User: How can a small helical binder grip a site made mostly of loops, where greasy side chains lie among exposed backbone groups and charges? The target is a ChrB C-terminal domain-containing protein from Pseudomonadota.

Target: MLSPGEPQAVDGAIALLDRASYQARTWATRRHLWVDRAASAWLIKRFIDPQASFLWLDSPADCPADALGFDFDLATFTHIGDRVMFEVLRASFGVGNDKGLMGLGAMVHALDVGGSFVPEAAGFEAMLGGVRQRVADDDHLMREIGAVLDSLYLHFSGESQPARGKNKEIT

Starting binder: NEFYENQIEIMASLMEQLKGVIEAAEAAGETGTEDYQIYRELYDQAEKNRDTYKEKLEEALAQ

Predicted structure:
């Protein structure tokens, strides 16, 4: 008989939020995305829920009943202390102790909270600002800034980028 | 009200999963990590939000 309070046998793995419960969902946050919410939407789409649909709300009160809210009061996922939403989502779903996500997280934290210097941060913020002035809405914003974040992810992932990066996976 | 009921269910599901994660970390003695602090704080916030929605549901049903 197992002792009271003892977890069932776990093969060295720590239980994380079950991504299966978060697939093909509608995710919602306030419109007019900036650094953290844009990076968080990117993380959701790339690593948590590849079939995510996004709603960019005029007001938190407009959040649909079955949507997963992030980064507003009473949202499913909210800011925790001085942490940015990107950090909360990364930890909650156990995505990425890899260099790429750690680097992106540091960049987002530096821009949103401050405290450390990340050389890429000012460039990303300038690009985000420029894209925001050119596009009509957050859907268009995310298509463009998503590609920038994809590129920064690869940048932070590799200190020595081999010239052969496309040879084995893509013709 | 369907909105409040759905949000309560979402928060309860999040709390249940976080409880499992927290208990596993505590059993392993890994309570000094940044991730553990995030799990604890997120659980507490989800509980507060769930209770807020329960109050709103009770208010809506009392009208």
């Amino acid at each position: 008989m197992l002792s009271p309070g003892e977890p069932q046998a776990v093969d060295g793995a720590i239980a994380l939020l079950d991504r299966a419960s978060y697939q093909a969902r509608t995710w919602a946050t306030r419109r007019h995305l900036w650094v953290d919410r844009a990076a968080s939407a990117w993380l959701i789409k790339r690593f948590i829920d590849p079939q995510a649909s996004f709603l960019w709300l005029d007001s938190p009160a407009d959040c649909p009943a079955d949507a997963l809210g992030f980064d507003f009061d009473l949202a499913t996922f909210t800011h925790i202390g001085d942490r940015v939403m990107f950090e909360v989502l990364r930890a909650s779903f156990g995505v990425g102790n890899d260099k790429g996500l750690m680097g992106l997280g540091a960049m987002v934290h530096a821009l949103d909270v401050g405290g450390s210097f990340v050389p890429e941060a000012a460039g990303f913020e300038a690009m985000l600002g420029g894209v925001r002035q050119r596009v009509a809405d957050d859907d268009h914003l995310m298509r463009e800034i998503g590609a920038v974040l994809d590129s920064l992810y690869l940048h932070f992932s590799g200190e020595s980028q081999p010239a052969r990066g496309k040879n084995k996976e893509i013709t | 009200n369907e909105f409040y009921e759905n949000q309560i269910e979402i928060m309860a599901s999040l709390m249940e999963q976080l409880k499992g994660v927290i208990e596993a970390a505590e059993a392993a003695g890994e309570t000094g990590t940044e991730d553990y602090q995030i799990y604890r704080e997120l659980y507490d916030q989800a509980e507060k939000n769930r209770d807020t929605y329960k109050e709103k549901l009770e208010e809506a049903l009392a009208q």

Expert: It has to cover nonpolar surface while satisfying the polar groups it buries. The starting design lays two helices across the site. Every structure and outcome here is computed, with nothing measured.

User: Does changing the binder's E to W at position 34 and N to L at position 49 reduce affinity?

Expert: Yes, predicted affinity falls sharply. E34 forms a salt bridge with target R83, and N49 hydrogen-bonds to the backbone of target A75. Neither new side chain can do the same, and no reliable pose emerges.

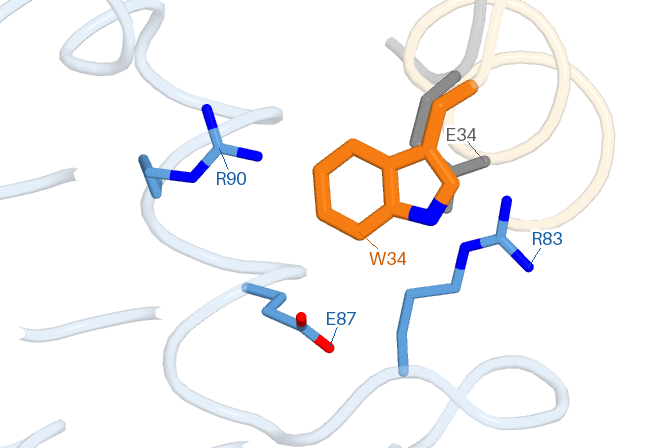
E to W at position 34 near target R83, E87 and R90, with the old side chain gray, the new orange and target residues blue. Throughout, dashed lines are the polar contacts of just the one model drawn; the discussion ignores those that don't recur across predictions.

User: What do Q to Y at position 17 and V to L at position 21 do?

Expert: They greatly weaken predicted binding. Q17 hydrogen-bonds to target D18's backbone, while V21 rests against target A15 and L16. Larger residues may crowd this stretch, but the pose is too uncertain to tell.

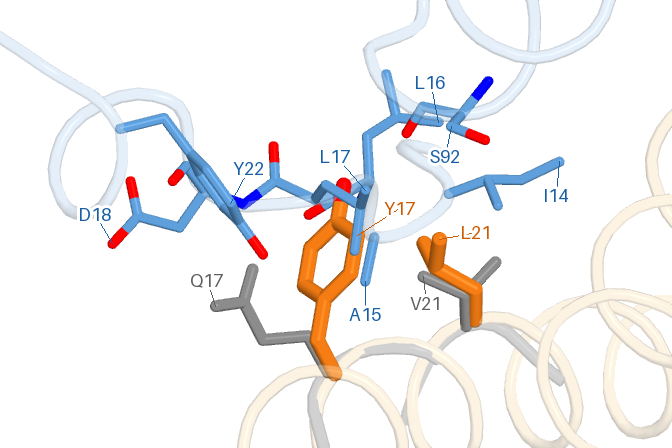
Q to Y at position 17 and V to L at position 21, overlaid on the earlier pose near target I14 through D18.

User: Categorise E to Q at position 34 with E to F at position 41.

Expert: Strongly affinity-reducing in the prediction, with no dependable pose. Both glutamates pair with target R83, so losing their charges is a plausible cause.

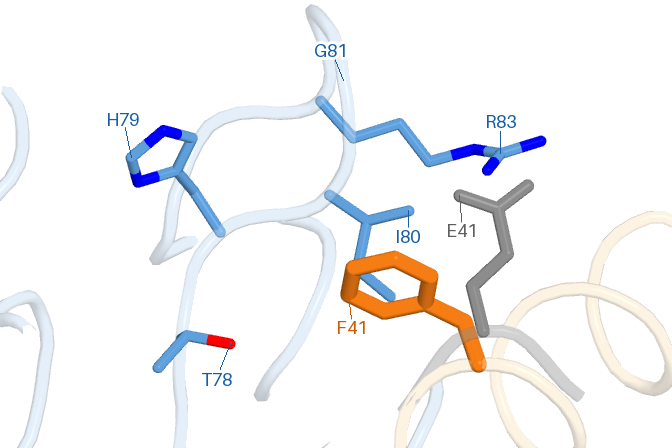
E to F at position 41 near target I80, G81 and R83.

User: Do E to L at position 30 and L to M at position 42 reduce affinity?

Expert: No, predicted affinity rises greatly, making this the running best. In the binder's loop, L30 meets target V10, where glutamate has no lasting contact. M42 keeps leucine's contacts with target F77, I80 and V88 and also reaches S92. Either could supply the gain.

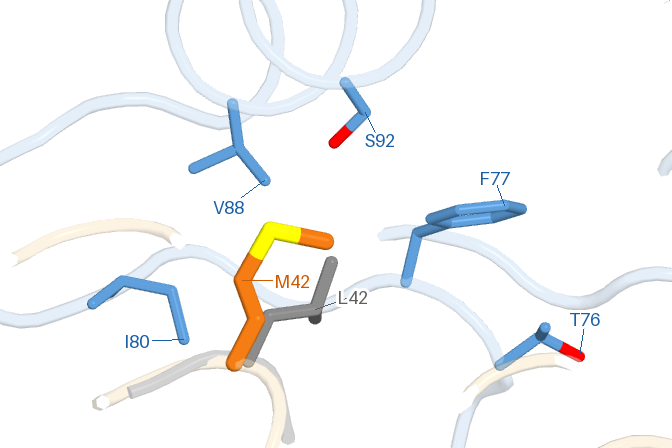
L to M at position 42 among target F77, I80, V88 and S92.

User: What about M to L at position 11, V to D at position 21 and M to L at position 42?

Expert: They weaken predicted binding. L11 only grazes target T76, D21 puts charge against nonpolar target A15 and L16, and L42 retains only target I80. Binder Y39 also loses its hydrogen bond to target A91's backbone, so the blame is hard to place.

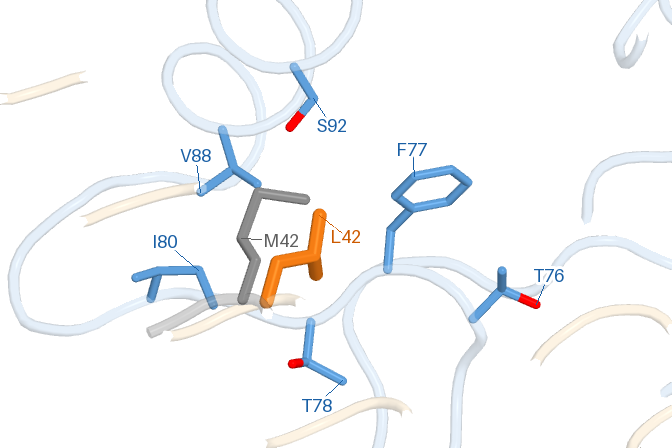
M to L at position 42 near target F77, I80 and V88.

User: Categorise V to A at position 21 with Y to F at position 53.

Expert: Affinity-reducing, as modelled. A21 makes lighter contact than valine. F53 lacks the hydroxyl that bonds to target L74's backbone, and its packing there fades too.

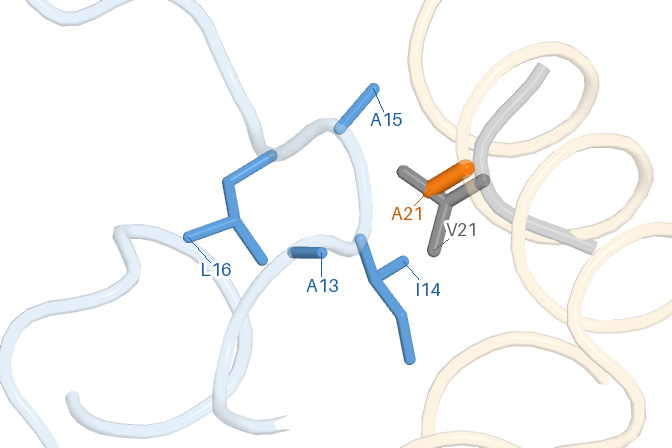
V to A at position 21 beside target A13 through L16.

User: Do V to A at position 21 and D to N at position 51 reduce affinity?

Expert: No, predicted affinity seems steady. A21 still meets target A15, and neither residue at 51 engages the target. This points to the missing Y53 hydroxyl as the previous design's problem.

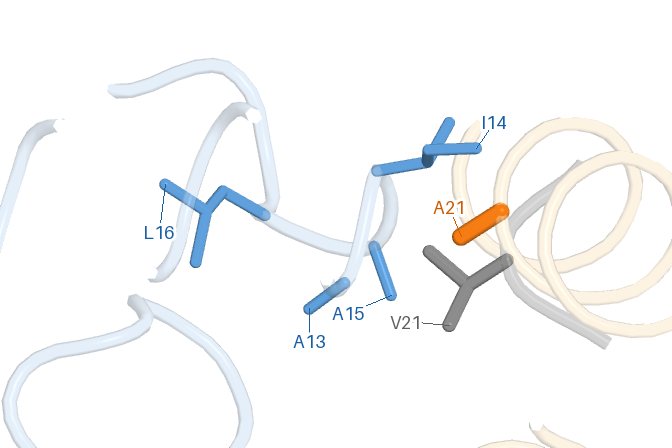
V to A at position 21 near target I14, A15 and L16.

User: What do L to F at position 14 and N to L at position 49 do?

Expert: They severely weaken predicted binding, leaving no trustworthy pose. L14 sits against target L17, where a ring may not fit, and leucine at 49 again cannot hydrogen-bond to target A75.

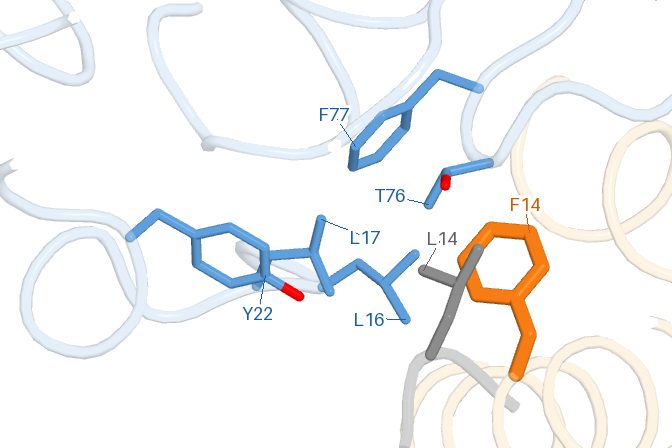
L to F at position 14 near target L17, Y22 and F77.

User: Categorise N to G at position 6 with G to K at position 20.

Expert: Affinity-enhancing by prediction, and the new running best. G6 largely withdraws from target A65, and K20 finds no steady partner, but binder Q7 gains a hydrogen bond to target P64's backbone. That may help, though the new residues' own contacts don't explain the gain.

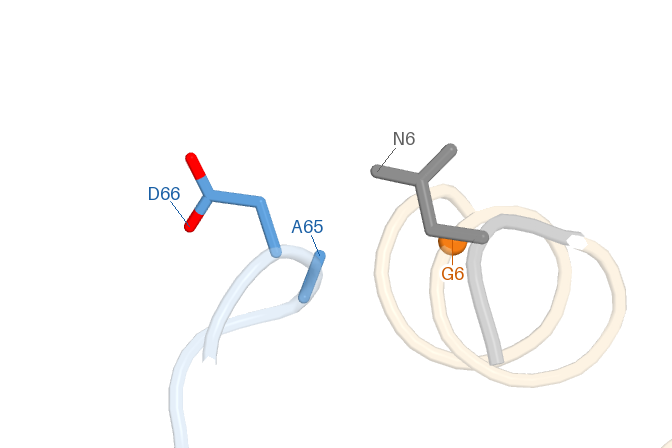
N to G at position 6 beside target A65 and D66.

User: Do V to A at position 21 and E to D at position 34 reduce affinity?

Expert: No, computed affinity holds. A21 touches target L16, and D34 preserves the salt bridge to target R83, although binder L30 loses a contact with target I14. Charge seems to matter more than length at 34.

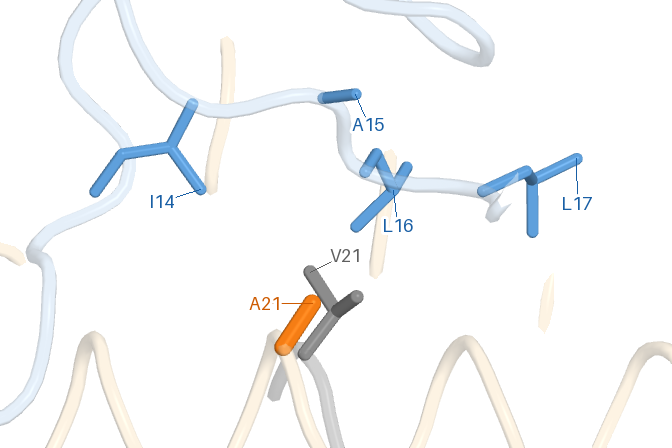
V to A at position 21 near target I14 through L17.

User: What do M to D at position 11 and E to D at position 41 do?

Expert: Nothing notable to predicted binding. D11 mostly leaves target T76. D41 stays against target I80 but loses the salt bridge to R83, which may be dispensable while binder E34 remains.

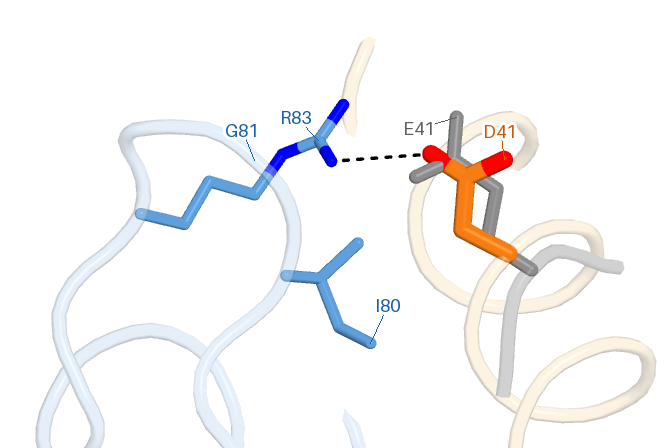
E to D at position 41 near target I80, G81 and R83.

User: Categorise Q to K at position 7 with M to Q at position 42.

Expert: Affinity-neutral in the model. K7 still bonds to the backbone of target P64 and A67, though binder F3 loses packing nearby. Q42 trades methionine's nonpolar contacts for a hydrogen bond to target S92, perhaps an even exchange.

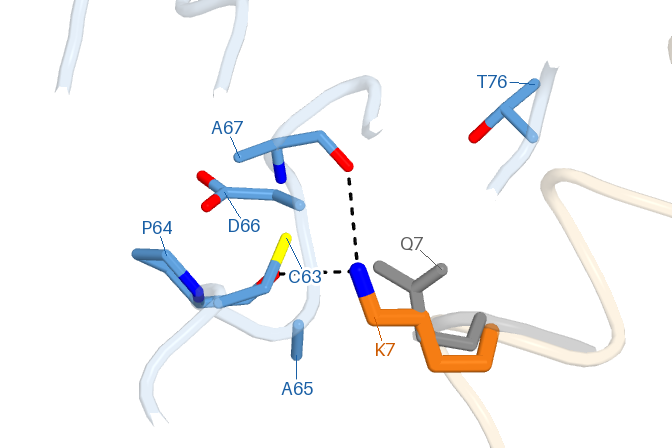
Q to K at position 7 beside target C63 through A67.

User: Do Q to T at position 17 and Y to L at position 39 reduce affinity?

Expert: Yes, predicted affinity drops steeply. The shorter T17 still touches target L17 but loses glutamine's hydrogen bonds to target D18 and Y22. L39 gives up tyrosine's bond to target A91 and only brushes I14 and A15.

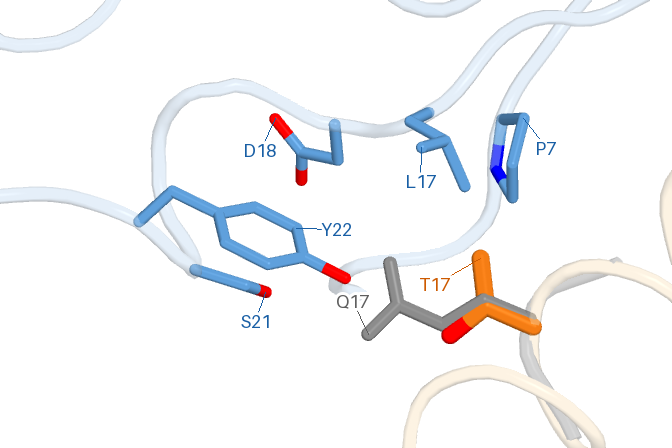
Q to T at position 17 near target L17, D18, S21 and Y22.

User: What do M to D at position 11, V to A at position 21 and Y to L at position 39 do?

Expert: They strengthen predicted binding, giving a new running best. D11 only skims target T76, A21 lightly touches target I14 through L16, and L39 has no steady contact. These sparser contacts don't explain the gain. Since L39 is tolerated here, losing Q17 probably drove the previous drop.

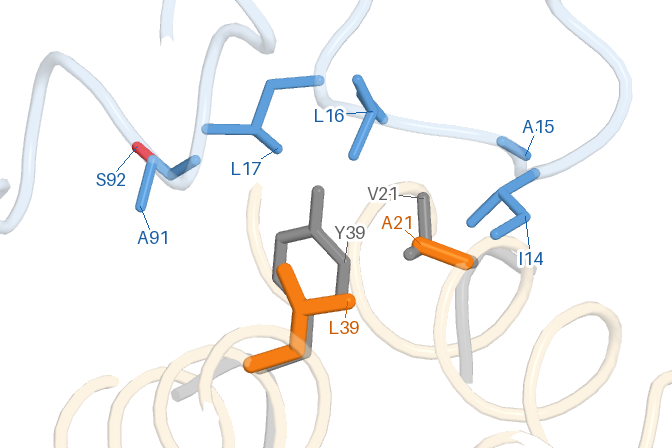
V to A at position 21 and Y to L at position 39 near target I14, A15, L16 and A91.

User: Categorise L to K at position 14 with E to H at position 41.

Expert: Affinity-reducing, by prediction. K14 keeps leucine's contacts with target L17 and F77 and bonds to T76's backbone, but brings charge into a greasy patch. H41 loses the salt bridge to target R83, and binder M42 leaves target F77 and V88. New backbone hydrogen bonds from binder Q45 and N49 apparently don't compensate.

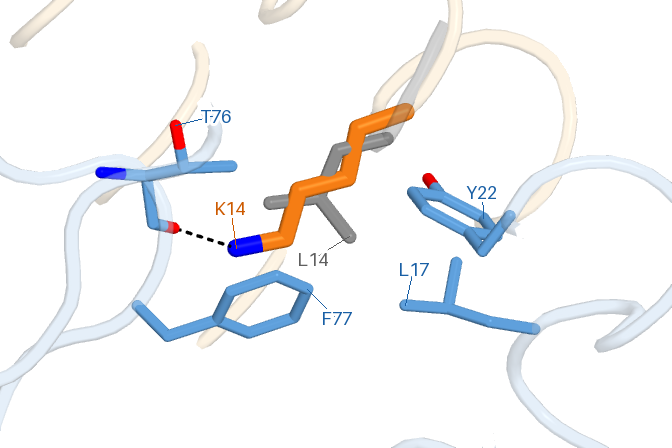
L to K at position 14 among target L17, Y22, T76 and F77.

User: Do E to A at position 34 and E to Q at position 41 reduce affinity?

Expert: Yes, modelled affinity decreases. Q41 still lies against target I80, but neither replacement can form a salt bridge with target R83, which probably needs an acidic partner.

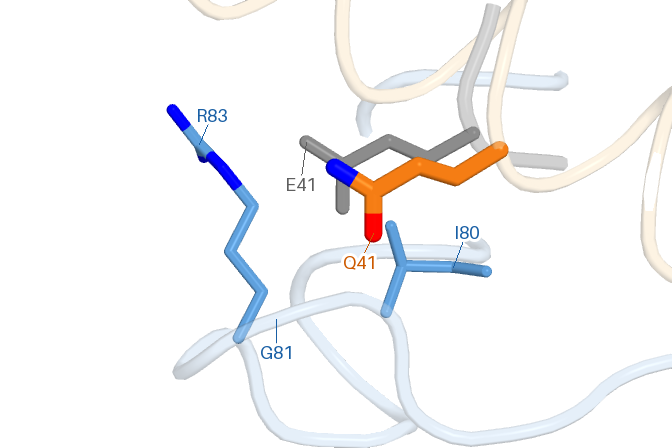
E to Q at position 41 near target I80, G81 and R83.

User: What do Q to T at position 17 and N to D at position 49 do?

Expert: They greatly weaken predicted binding. T17 loses hydrogen bonds to target D18 and S21. D49 still touches target L74 but loses the bond to A75's backbone, plausibly because aspartate cannot donate one. Binder I10 also leaves target L68.

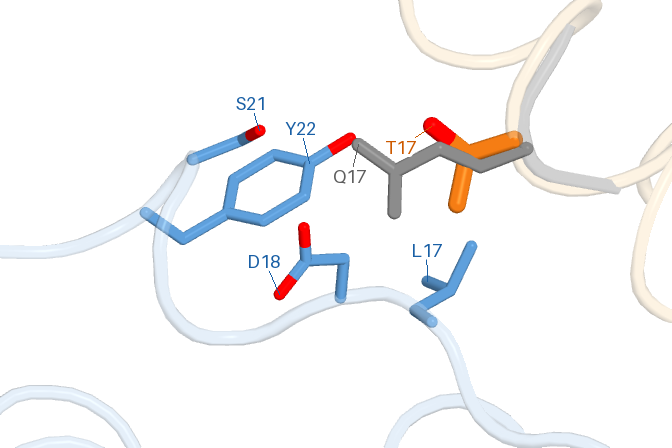
Q to T at position 17 beside target L17, D18, S21 and Y22.

User: Which design is best overall?

Expert: The one carrying G6, D11, K20, A21, L30, L39 and M42. It is predicted to bind far better than the start, with a confidently modelled interface.

Final binder: NEFYEGQIEIDASLMEQLKKAIEAAEAAGLTGTEDYQILREMYDQAEKNRDTYKEKLEEALAQ

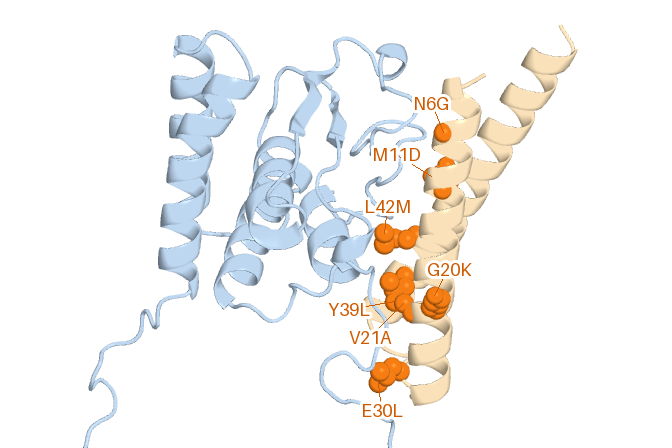
The final complex, with the target pale blue, the binder pale orange and changed side chains as orange spheres.

User: What does this target want from a binder?

Expert: The predictions favor nonpolar packing edged by hydrogen bonds to the target's loops, though replacements come in groups, so individual roles are inferred. Binder F3, I10, L14 and L18 cover target P64, L68, F77 and L17, and L30 meets target I14. Position 42 suits a long, flexible side chain that reaches target S92.

The favored polar anchors are binder Q17 at target D18, N49 at target A75 and Y53 at target L74, plus glutamine or lysine at 7 for the backbone near target P64. Target R83 appears to want an acid at binder position 34, supported by E41. Positions 11, 21 and 39 need little contact.

The predictions argue against shortening or enlarging Q17, removing the hydrogen-bond donors at 49 or 53, putting a ring or charge at 14, and leaving target R83 without an acidic partner.